Designing a minibinder for a pyrin domain-containing protein

Our starting design is an 88-residue minibinder that lays two helices against a pyrin domain-containing protein from Aldrovandia affinis. Every structure and binding outcome here comes from a prediction model, with nothing measured.

The target sequence, possibly a single domain: MGKSVYDLILGALESLSANEFEKCKHTLSARWEIGFGLIENESKMAITRRIINKFREKHAIEHTAKVLRAIDLNNQAEDLEEAYARQGASSVAGMGDTGGRASDSSFRQTEGRG

The starting binder: SSIKKKVANALKKLNAAINKGQDILEKKLRETKSKKERKIYKMLMDIFNKIRNFGEYVYKKMKDPKKALKIIKILLKIAKKILKFLLN

This is the structural model for those sequences.
Amino acid sequence: MGKSVYDLILGALESLSANEFEKCKHTLSARWEIGFGLIENESKMAITRRIINKFREKHAIEHTAKVLRAIDLNNQAEDLEEAYARQGASSVAGMGDTGGRASDSSFRQTEGRG
Amino acid sequence: SSIKKKVANALKKLNAAINKGQDILEKKLRETKSKKERKIYKMLMDIFNKIRNFGEYVYKKMKDPKKALKIIKILLKIAKKILKFLLN
């Protein structure tokens, strides 16, 4: 358990059973448009590195949470998001997010998603 | 065709070498107290990521499997040289 985005995502993947991790890799391979066989035997650490390499920090958390929800692991997705909100934000000072209401101190760095 | 299978196998070998190298780099990053060494290890992590991305691009987009195989084998040689450096 670490405090970096890497450690948060790795912790989430380490909490998965073997079958859950397999479902996760199937979902990721479809989204990344690579064959499942290419990542089939990759470790949770290797998959975490791939996620971090593809996305900036908060987007890596969002992507991972979406994948977890896609395979019906909603509690794990929520746990990851909550851990990030508590530790992983390197944003503007002074704002806590309780209940998902105000994100206004987060400013307009808008990103297209493909 | 067996050429397409050879391309996939070469890419798997490339990814395995990259993963082994990045596993070693992660251990070195956790253990080192030197800012200079940390910069070098992060740079090597980045190079491995670029090699992986290019290999997967070649696999996905290159229509000539014989050319794809040659390129991925070259990338594998580069990844193995970096890995050898890390093991020494």

On the binder's first helix, Leu11 rests on target Leu38, Asn19 hydrogen-bonds to target Glu42, and Gln22, Asp23 and Glu26 gather around target Arg49. On its second, Asn49 and Asn53 meet the target's own Asn53, Arg52 and Glu56 face target Arg50, Tyr59 covers target Leu38, and Lys60 reaches target Trp32, Glu33 and Ile34.

Each step makes substitutions in the binder, starting from the best design so far, which we call the baseline.

Step 1. We begin with Asp23Tyr, Glu26Leu and Lys60Tyr. Both acids form salt bridges with target Arg49, and Lys60 hydrogen-bonds to the backbone of target Trp32. After these substitutions, the binder shows a large predicted loss in affinity. The model finds no convincing placement, perhaps because neither tyrosine nor leucine can balance the arginine's charge.

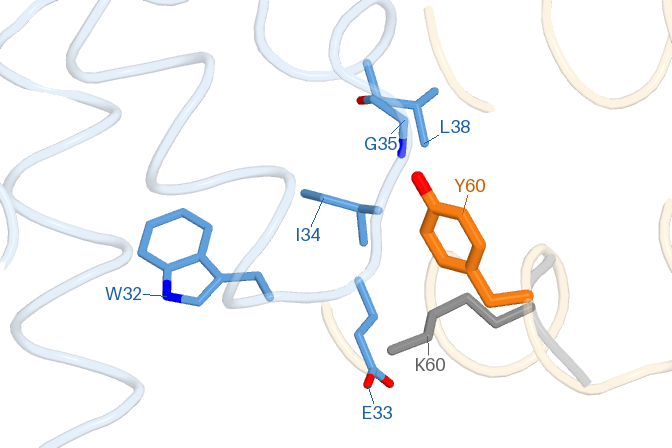
Lys60Tyr overlaid on the baseline pose near target Trp32, Glu33 and Ile34, with the old side chain gray, the new one orange and target residues blue. Each close-up shows one of several predicted models, with close polar atoms joined by dashes; the description keeps to bonds found in a majority of the models.

Step 2. Next come Lys5Glu, Asn15Gln and Ser34Asn. Only Asn15 reaches the target with any regularity, grazing Leu38, Glu42 and Arg50. Following these changes, the target is predicted to be bound less well. Gln15 also brushes target Ile34 and the other two stay clear, so the contacts do not explain the decline.

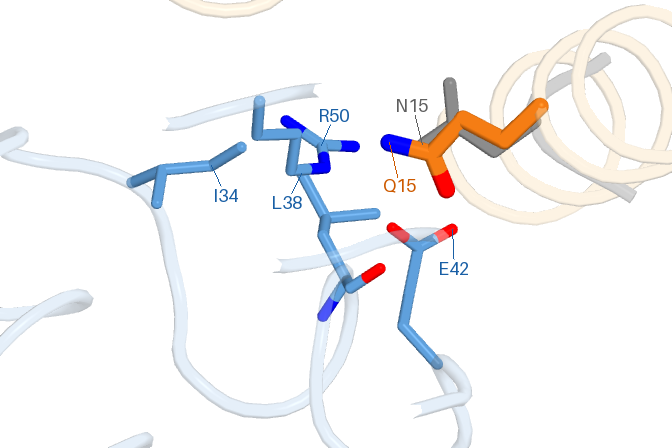
Asn15Gln beside target Ile34, Leu38, Glu42 and Arg50.

Step 3. Now we try Lys12Arg, Glu26Leu and Arg52Tyr. Lys12 skims target Gly37 and Leu38, Glu26 pairs with target Arg49, and Arg52 leans on target Arg50, close to both positive charges. Per the model, binding moves sharply downward. No reliable pose emerges. Losing Glu26 is a suspect shared with step 1, though neither step isolates it.

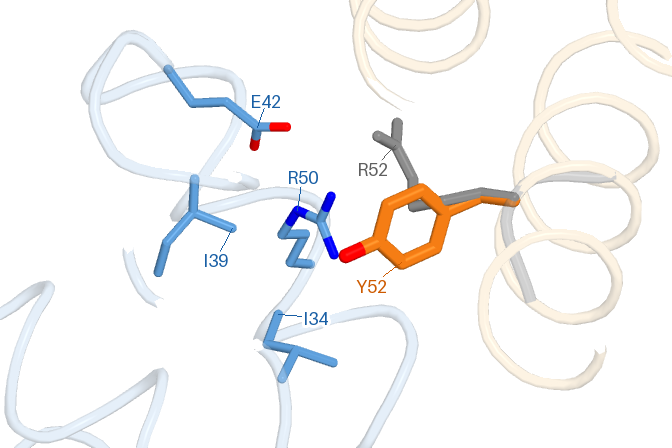
Arg52Tyr overlaid on the baseline pose near target Glu42 and Arg50.

Step 4. Here we have Asn15Asp, Asp23Gln and Glu56Ala. Asn15 is at the fringe, while Asp23 and Glu56 form salt bridges with target Arg49 and Arg50, respectively. The bottom line is much poorer predicted binding. The complex is too uncertain to read, but taking a partner from each arginine is plausibly costly.

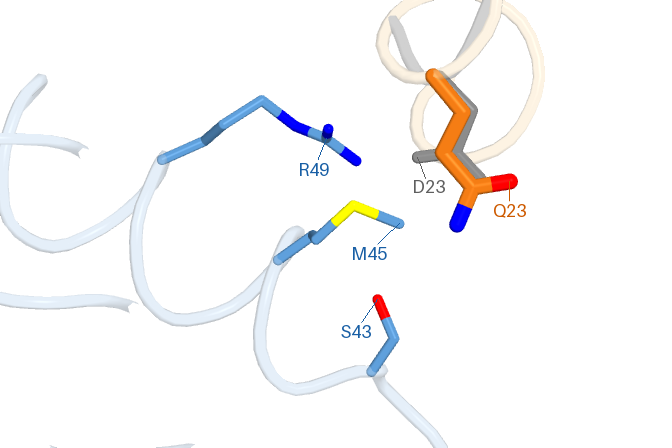
Asp23Gln overlaid on the baseline pose near target Met45 and Arg49.

Step 5. Consider Asn19Asp alone, at the residue that hydrogen-bonds to target Glu42. As a result, computed affinity falls steeply, and the binder has no dependable pose. Aspartate is nearly the same shape as asparagine, so the likely cause is chemical: an amide that can donate a hydrogen bond becomes a negative charge facing another.

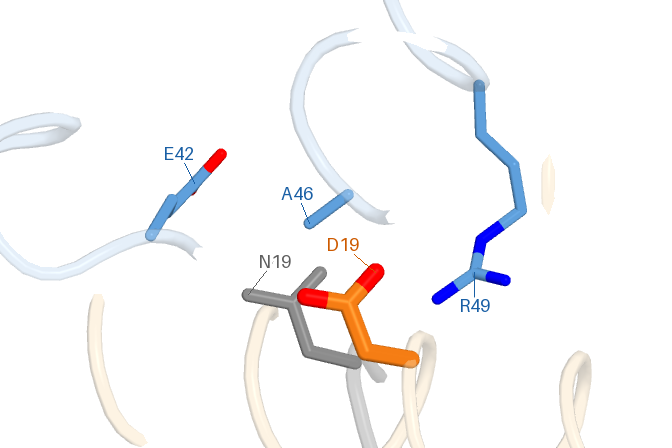
Asn19Asp with target Glu42, Ala46 and Arg49.

Step 6. This step combines Asn19Asp, Tyr59Glu and Lys60Asn, whose original residues meet target Glu42, Leu38 and the Trp32 to Ile34 stretch, respectively. The model expects a large loss in affinity and cannot place the binder with confidence. Asn19Asp does that much by itself, so we learn little about its companions.

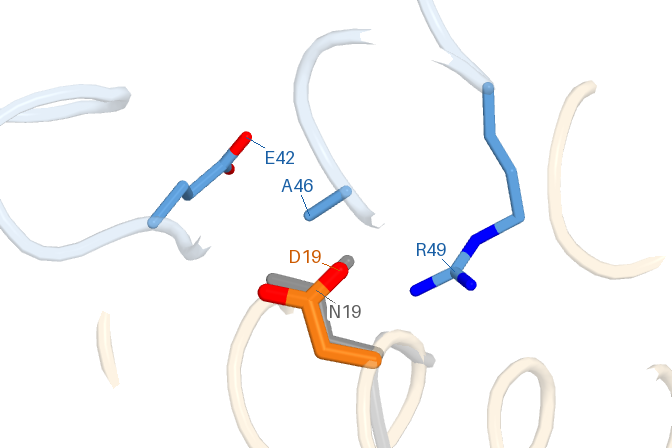
Asn19Asp near target Glu42, Ala46 and Arg49.

Step 7. On the second helix we make Glu56Leu, Tyr59Trp and Lys60Glu. Glu56 pairs with target Arg50, Tyr59 lies on target Leu38, and Lys60 holds the backbone of target Trp32. The target is predicted to be bound far worse, with no settled pose. Possibly the lost salt bridge matters, as may putting an acid beside target Glu33.

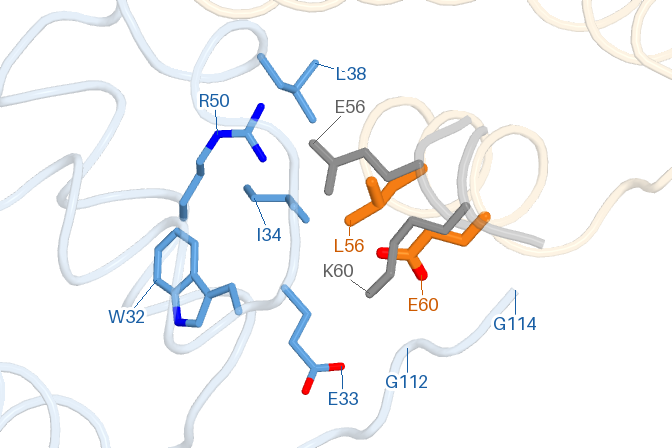
Lys60Glu and Glu56Leu near target Trp32, Glu33, Ile34 and Arg50.

Step 8. Take Arg52Gln by itself. The binder's arginine lies against target Arg50 and near target Arg49, all positively charged. Per the model, binding moves upward. Gln52 keeps the packing and hydrogen-bonds to target Asn53. Meanwhile, the backbone of binder Asn49 bonds to that same asparagine, and binder Glu56 gains a salt bridge with target Lys54. Relief of charge repulsion probably lets this region settle, and this design becomes the baseline.

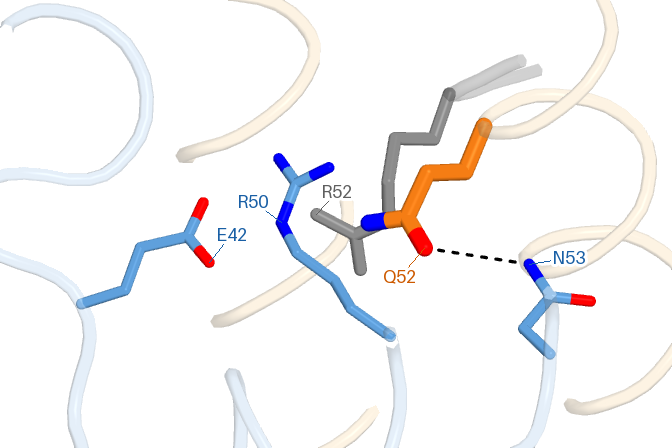
Arg52Gln with target Glu42, Arg50 and Asn53.

Step 9. We turn to Asn15Asp, Gln22Asn and Glu26Arg. In this baseline Asn15 hydrogen-bonds to target Arg50, while Gln22 and Glu26 hold target Arg49. The upshot is far poorer predicted binding, without a trustworthy pose. Arg26 would set positive against positive, and the shorter Asn22 may not reach its partner.

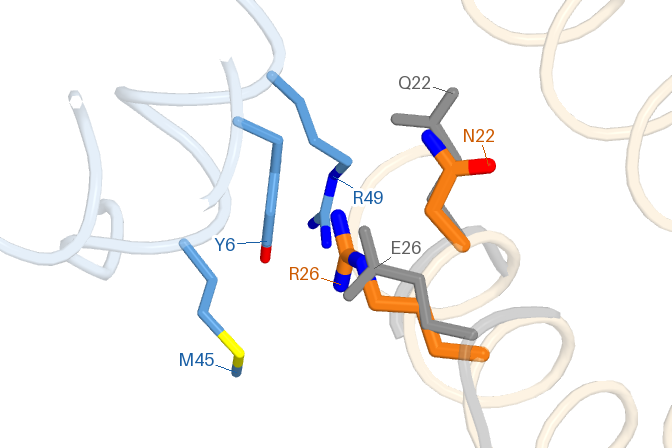
Glu26Arg and Gln22Asn overlaid on the baseline pose near target Tyr6, Met45 and Arg49.

Step 10. Gln22Glu changes only the amide that lies along target Arg49 and hydrogen-bonds to it. As a result, modelled affinity drops sharply. Yet Glu22 keeps the packing and forms a salt bridge with that arginine, while binder Gln52 loses its bond to target Asn53. The contacts hardly explain so large a loss; perhaps another acid beside binder Asp23 and Glu26 overloads the cluster with negative charge.

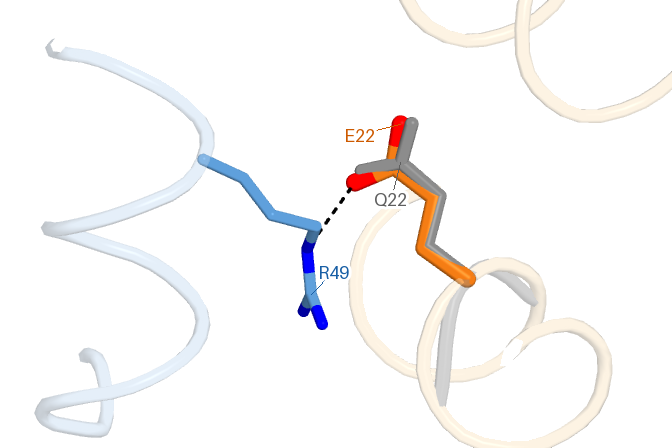
Gln22Glu at target Arg49, with the baseline binder overlaid on the new pose.

Step 11. Next are Leu11Glu, Asn19Phe and Glu56Met. Leu11 touches target Leu38, Asn19 bonds to target Glu42, and Glu56 bridges target Arg50 and Lys54 while resting on Ile34. Afterward, the binder shows a large predicted loss in affinity and no credible placement. Each substitution could contribute, since we put charge against a hydrophobic residue and nonpolar groups against charged ones.

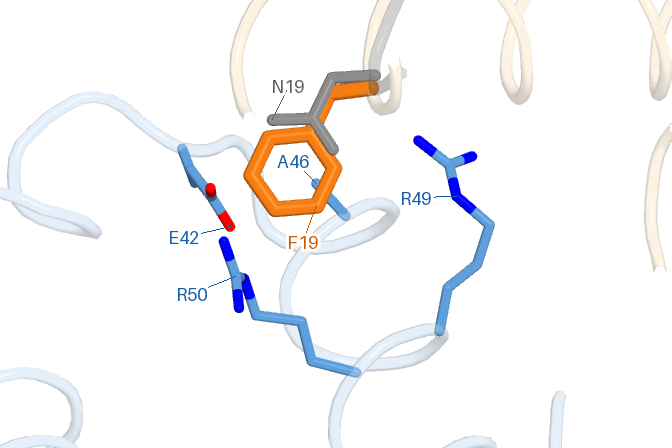
Asn19Phe overlaid on the baseline pose near target Glu42, Ala46 and Arg50.

Step 12. Now take Asn19Asp, Gln22Lys and Glu26Val, replacing the partner of target Glu42 and two partners of target Arg49. The target is expected to be bound much more weakly, and the pose is unresolved. Beyond the problem seen in step 5, Lys22 would likely repel the arginine, and Val26 offers it no countercharge.

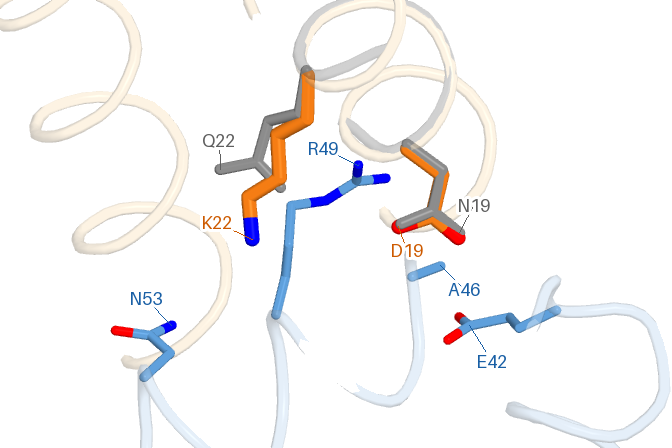
Asn19Asp and Gln22Lys overlaid on the baseline pose near target Glu42 and Arg49.

Step 13. Here the substitutions are Gln22Ser, Glu26Arg and Tyr59Leu. Gln22 and Glu26 engage target Arg49, and Tyr59 covers target Leu38. Per the model, binding moves far downward, leaving no clear pose. As in step 9, a shortened residue 22 accompanies a reversed charge at 26, which suggests trouble around the arginine.

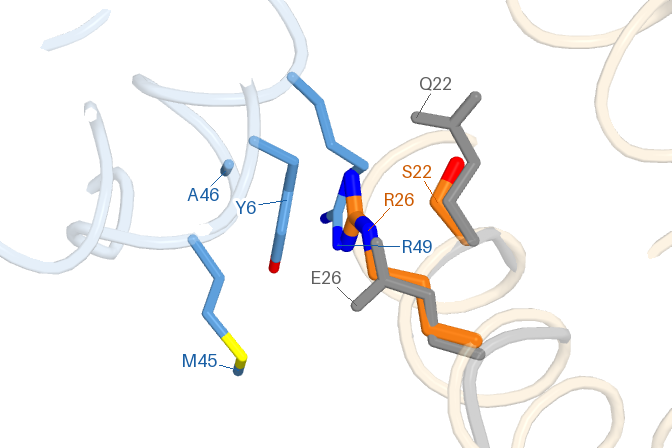
Glu26Arg and Gln22Ser overlaid on the baseline pose near target Tyr6 and Arg49.

Step 14. Glu26Asp shortens an acid that both lies against target Arg49 and forms a salt bridge with it. The bottom line is that predicted binding is about the same. Asp26 gives up the packing but keeps the salt bridge, suggesting that charge matters more than length here. The baseline is unchanged.

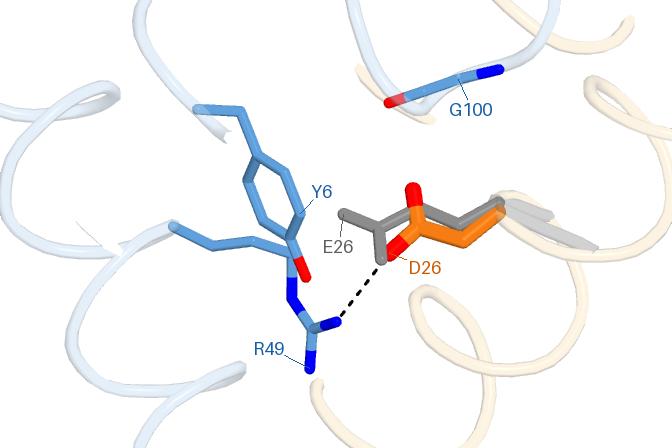
Glu26Asp near target Tyr6 and Arg49, with the baseline binder overlaid on the new pose.

Step 15. We make Gln22Thr, Glu56Asp and Tyr59Phe, where the old residues contact target Arg49, the Arg50 and Lys54 pair, and Leu38, respectively. As a result, computed affinity decreases greatly, and the model cannot seat the binder reliably. These look like mild changes, but shorter side chains at 22 and 56 may fall short of their partners.

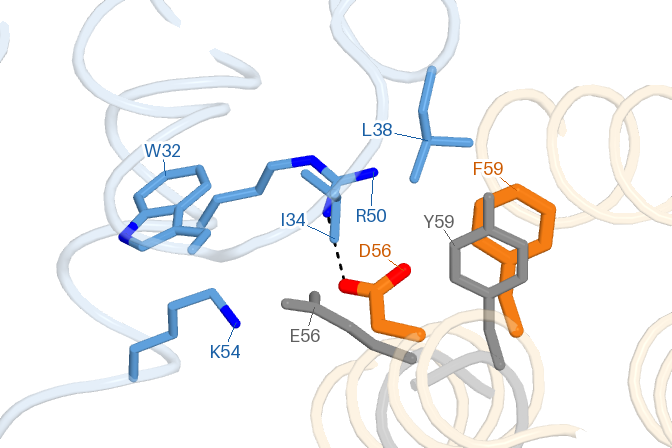
Glu56Asp and Tyr59Phe near target Ile34, Leu38, Arg50 and Lys54.

Step 16. Consider Gln52Met, Glu56Gln and Tyr59Trp. Gln52 touches target Arg50 and Asn53, Glu56 meets target Ile34, Arg50 and Lys54, and Tyr59 sits on target Leu38. After these substitutions, the binder shows a large predicted loss in affinity. Met52 still lies against Arg50 but lacks the hydrogen bond, Gln56 makes no salt bridges, and Trp59 only grazes Leu38. Binder Lys60 also slips off target Ile34, so this helix seems to loosen as a whole.

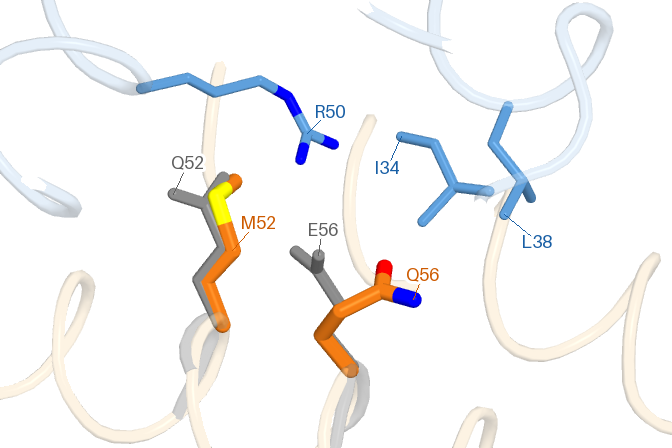
Glu56Gln and Gln52Met near target Ile34, Leu38 and Arg50, with the baseline binder overlaid on the new pose.

Step 17. Now come Ala8Tyr, Glu26Asp and Phe54Ile. Ala8 scarcely reaches target Leu38, Glu26 pairs with target Arg49, and Phe54 makes no lasting target contact. Following these changes, the target is predicted to be bound better. Tyr8 settles onto Leu38, Asp26 keeps the salt bridge, and Ile54 stays away. Since Glu26Asp alone was neutral, the added hydrophobic contact is a plausible cause, though Ile54 could act indirectly. All three enter the baseline.

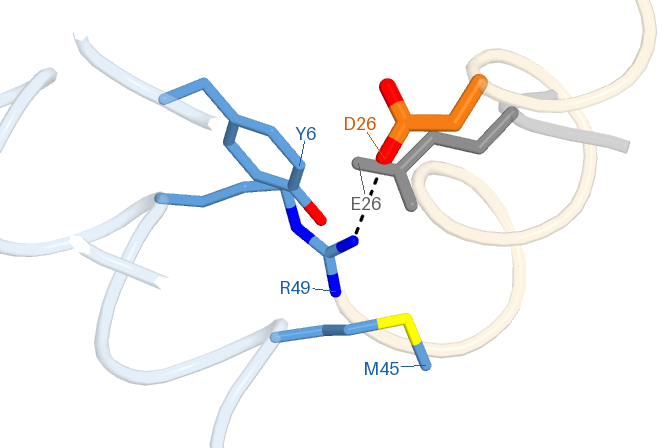
Glu26Asp with target Tyr6, Met45 and Arg49.

Step 18. We try Tyr8Met, Asp23Glu and Asp26Phe. Tyr8 rests on target Leu38, and both aspartates form salt bridges with target Arg49. Per the model, binding moves steeply downward. Met8 retains its contact, but Glu23 hardly touches the arginine and Phe26 lies against target Tyr6 instead. That aromatic contact apparently cannot repay the lost charge pairing.

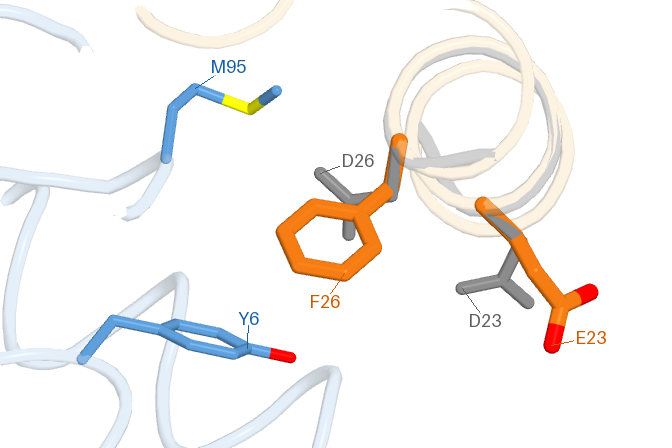
Asp26Phe and Asp23Glu with target Tyr6 and Met95, the baseline binder overlaid on the new pose.

Step 19. Here we have Lys13Ala, Asn15Leu and Gln52Asp. Lys13 has no steady partner, Asn15 now only skims target Leu38, Glu42 and Arg50, and Gln52 contacts target Arg50 and Asn53. The bottom line is improved predicted binding. Ala13 and Leu15 change little at the interface, while Asp52 forms a salt bridge with Arg50 and binder Glu56 gives up its own to that arginine. Asp52 may be the better-placed countercharge, although it is not tested alone. We keep all three.

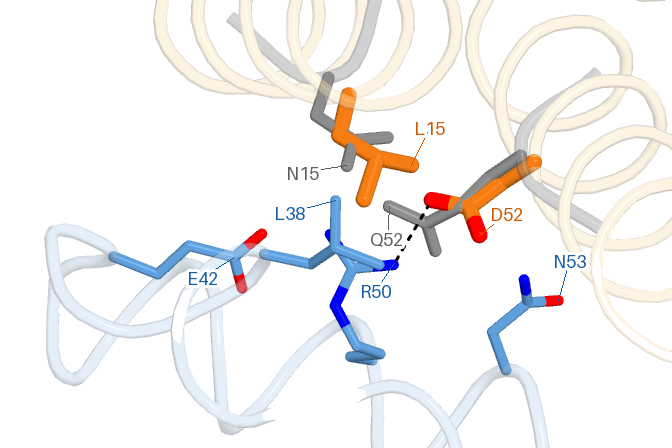
Gln52Asp and Asn15Leu near target Leu38, Glu42, Arg50 and Asn53.

The design from step 19 is the best overall, with a confidently modelled interface and far better predicted binding than the start. It carries Ala8Tyr, Lys13Ala, Asn15Leu, Glu26Asp, Arg52Asp and Phe54Ile.

Its sequence: SSIKKKVYNALKALLAAINKGQDILDKKLRETKSKKERKIYKMLMDIFNKIDNIGEYVYKKMKDPKKALKIIKILLKIAKKILKFLLN

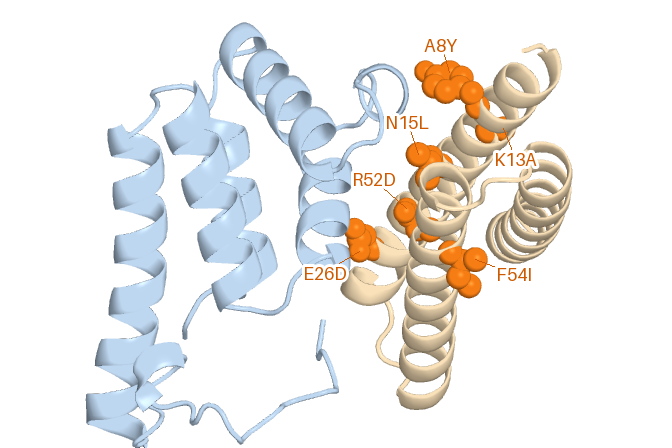
The final complex, with the target pale blue, the binder pale orange and side chains that differ from the start as orange spheres.

So what does this target want? The predictions favor acids facing its basic patch: binder Asp23 and either aspartate or glutamate at 26 for target Arg49, Asp52 for target Arg50, and Glu56 for target Lys54. They favor neutral amides at binder 19, opposite target Glu42, and at 22, along target Arg49.

The favored design also covers target Leu38 with Tyr8, Leu11, Tyr59 and Lys12. Its Asn49 and Asn53 hold target Asn53, and its Lys60 reaches the backbone of target Trp32. These contacts are less certain as requirements, since none is tested singly.

The predictions argue most directly against an acid at binder 19 or 22 and against arginine at 52. Combined substitutions also caution against removing the acids at 23, 26 and 56. Match the target's charges, but judge each new salt bridge together with its neighbors.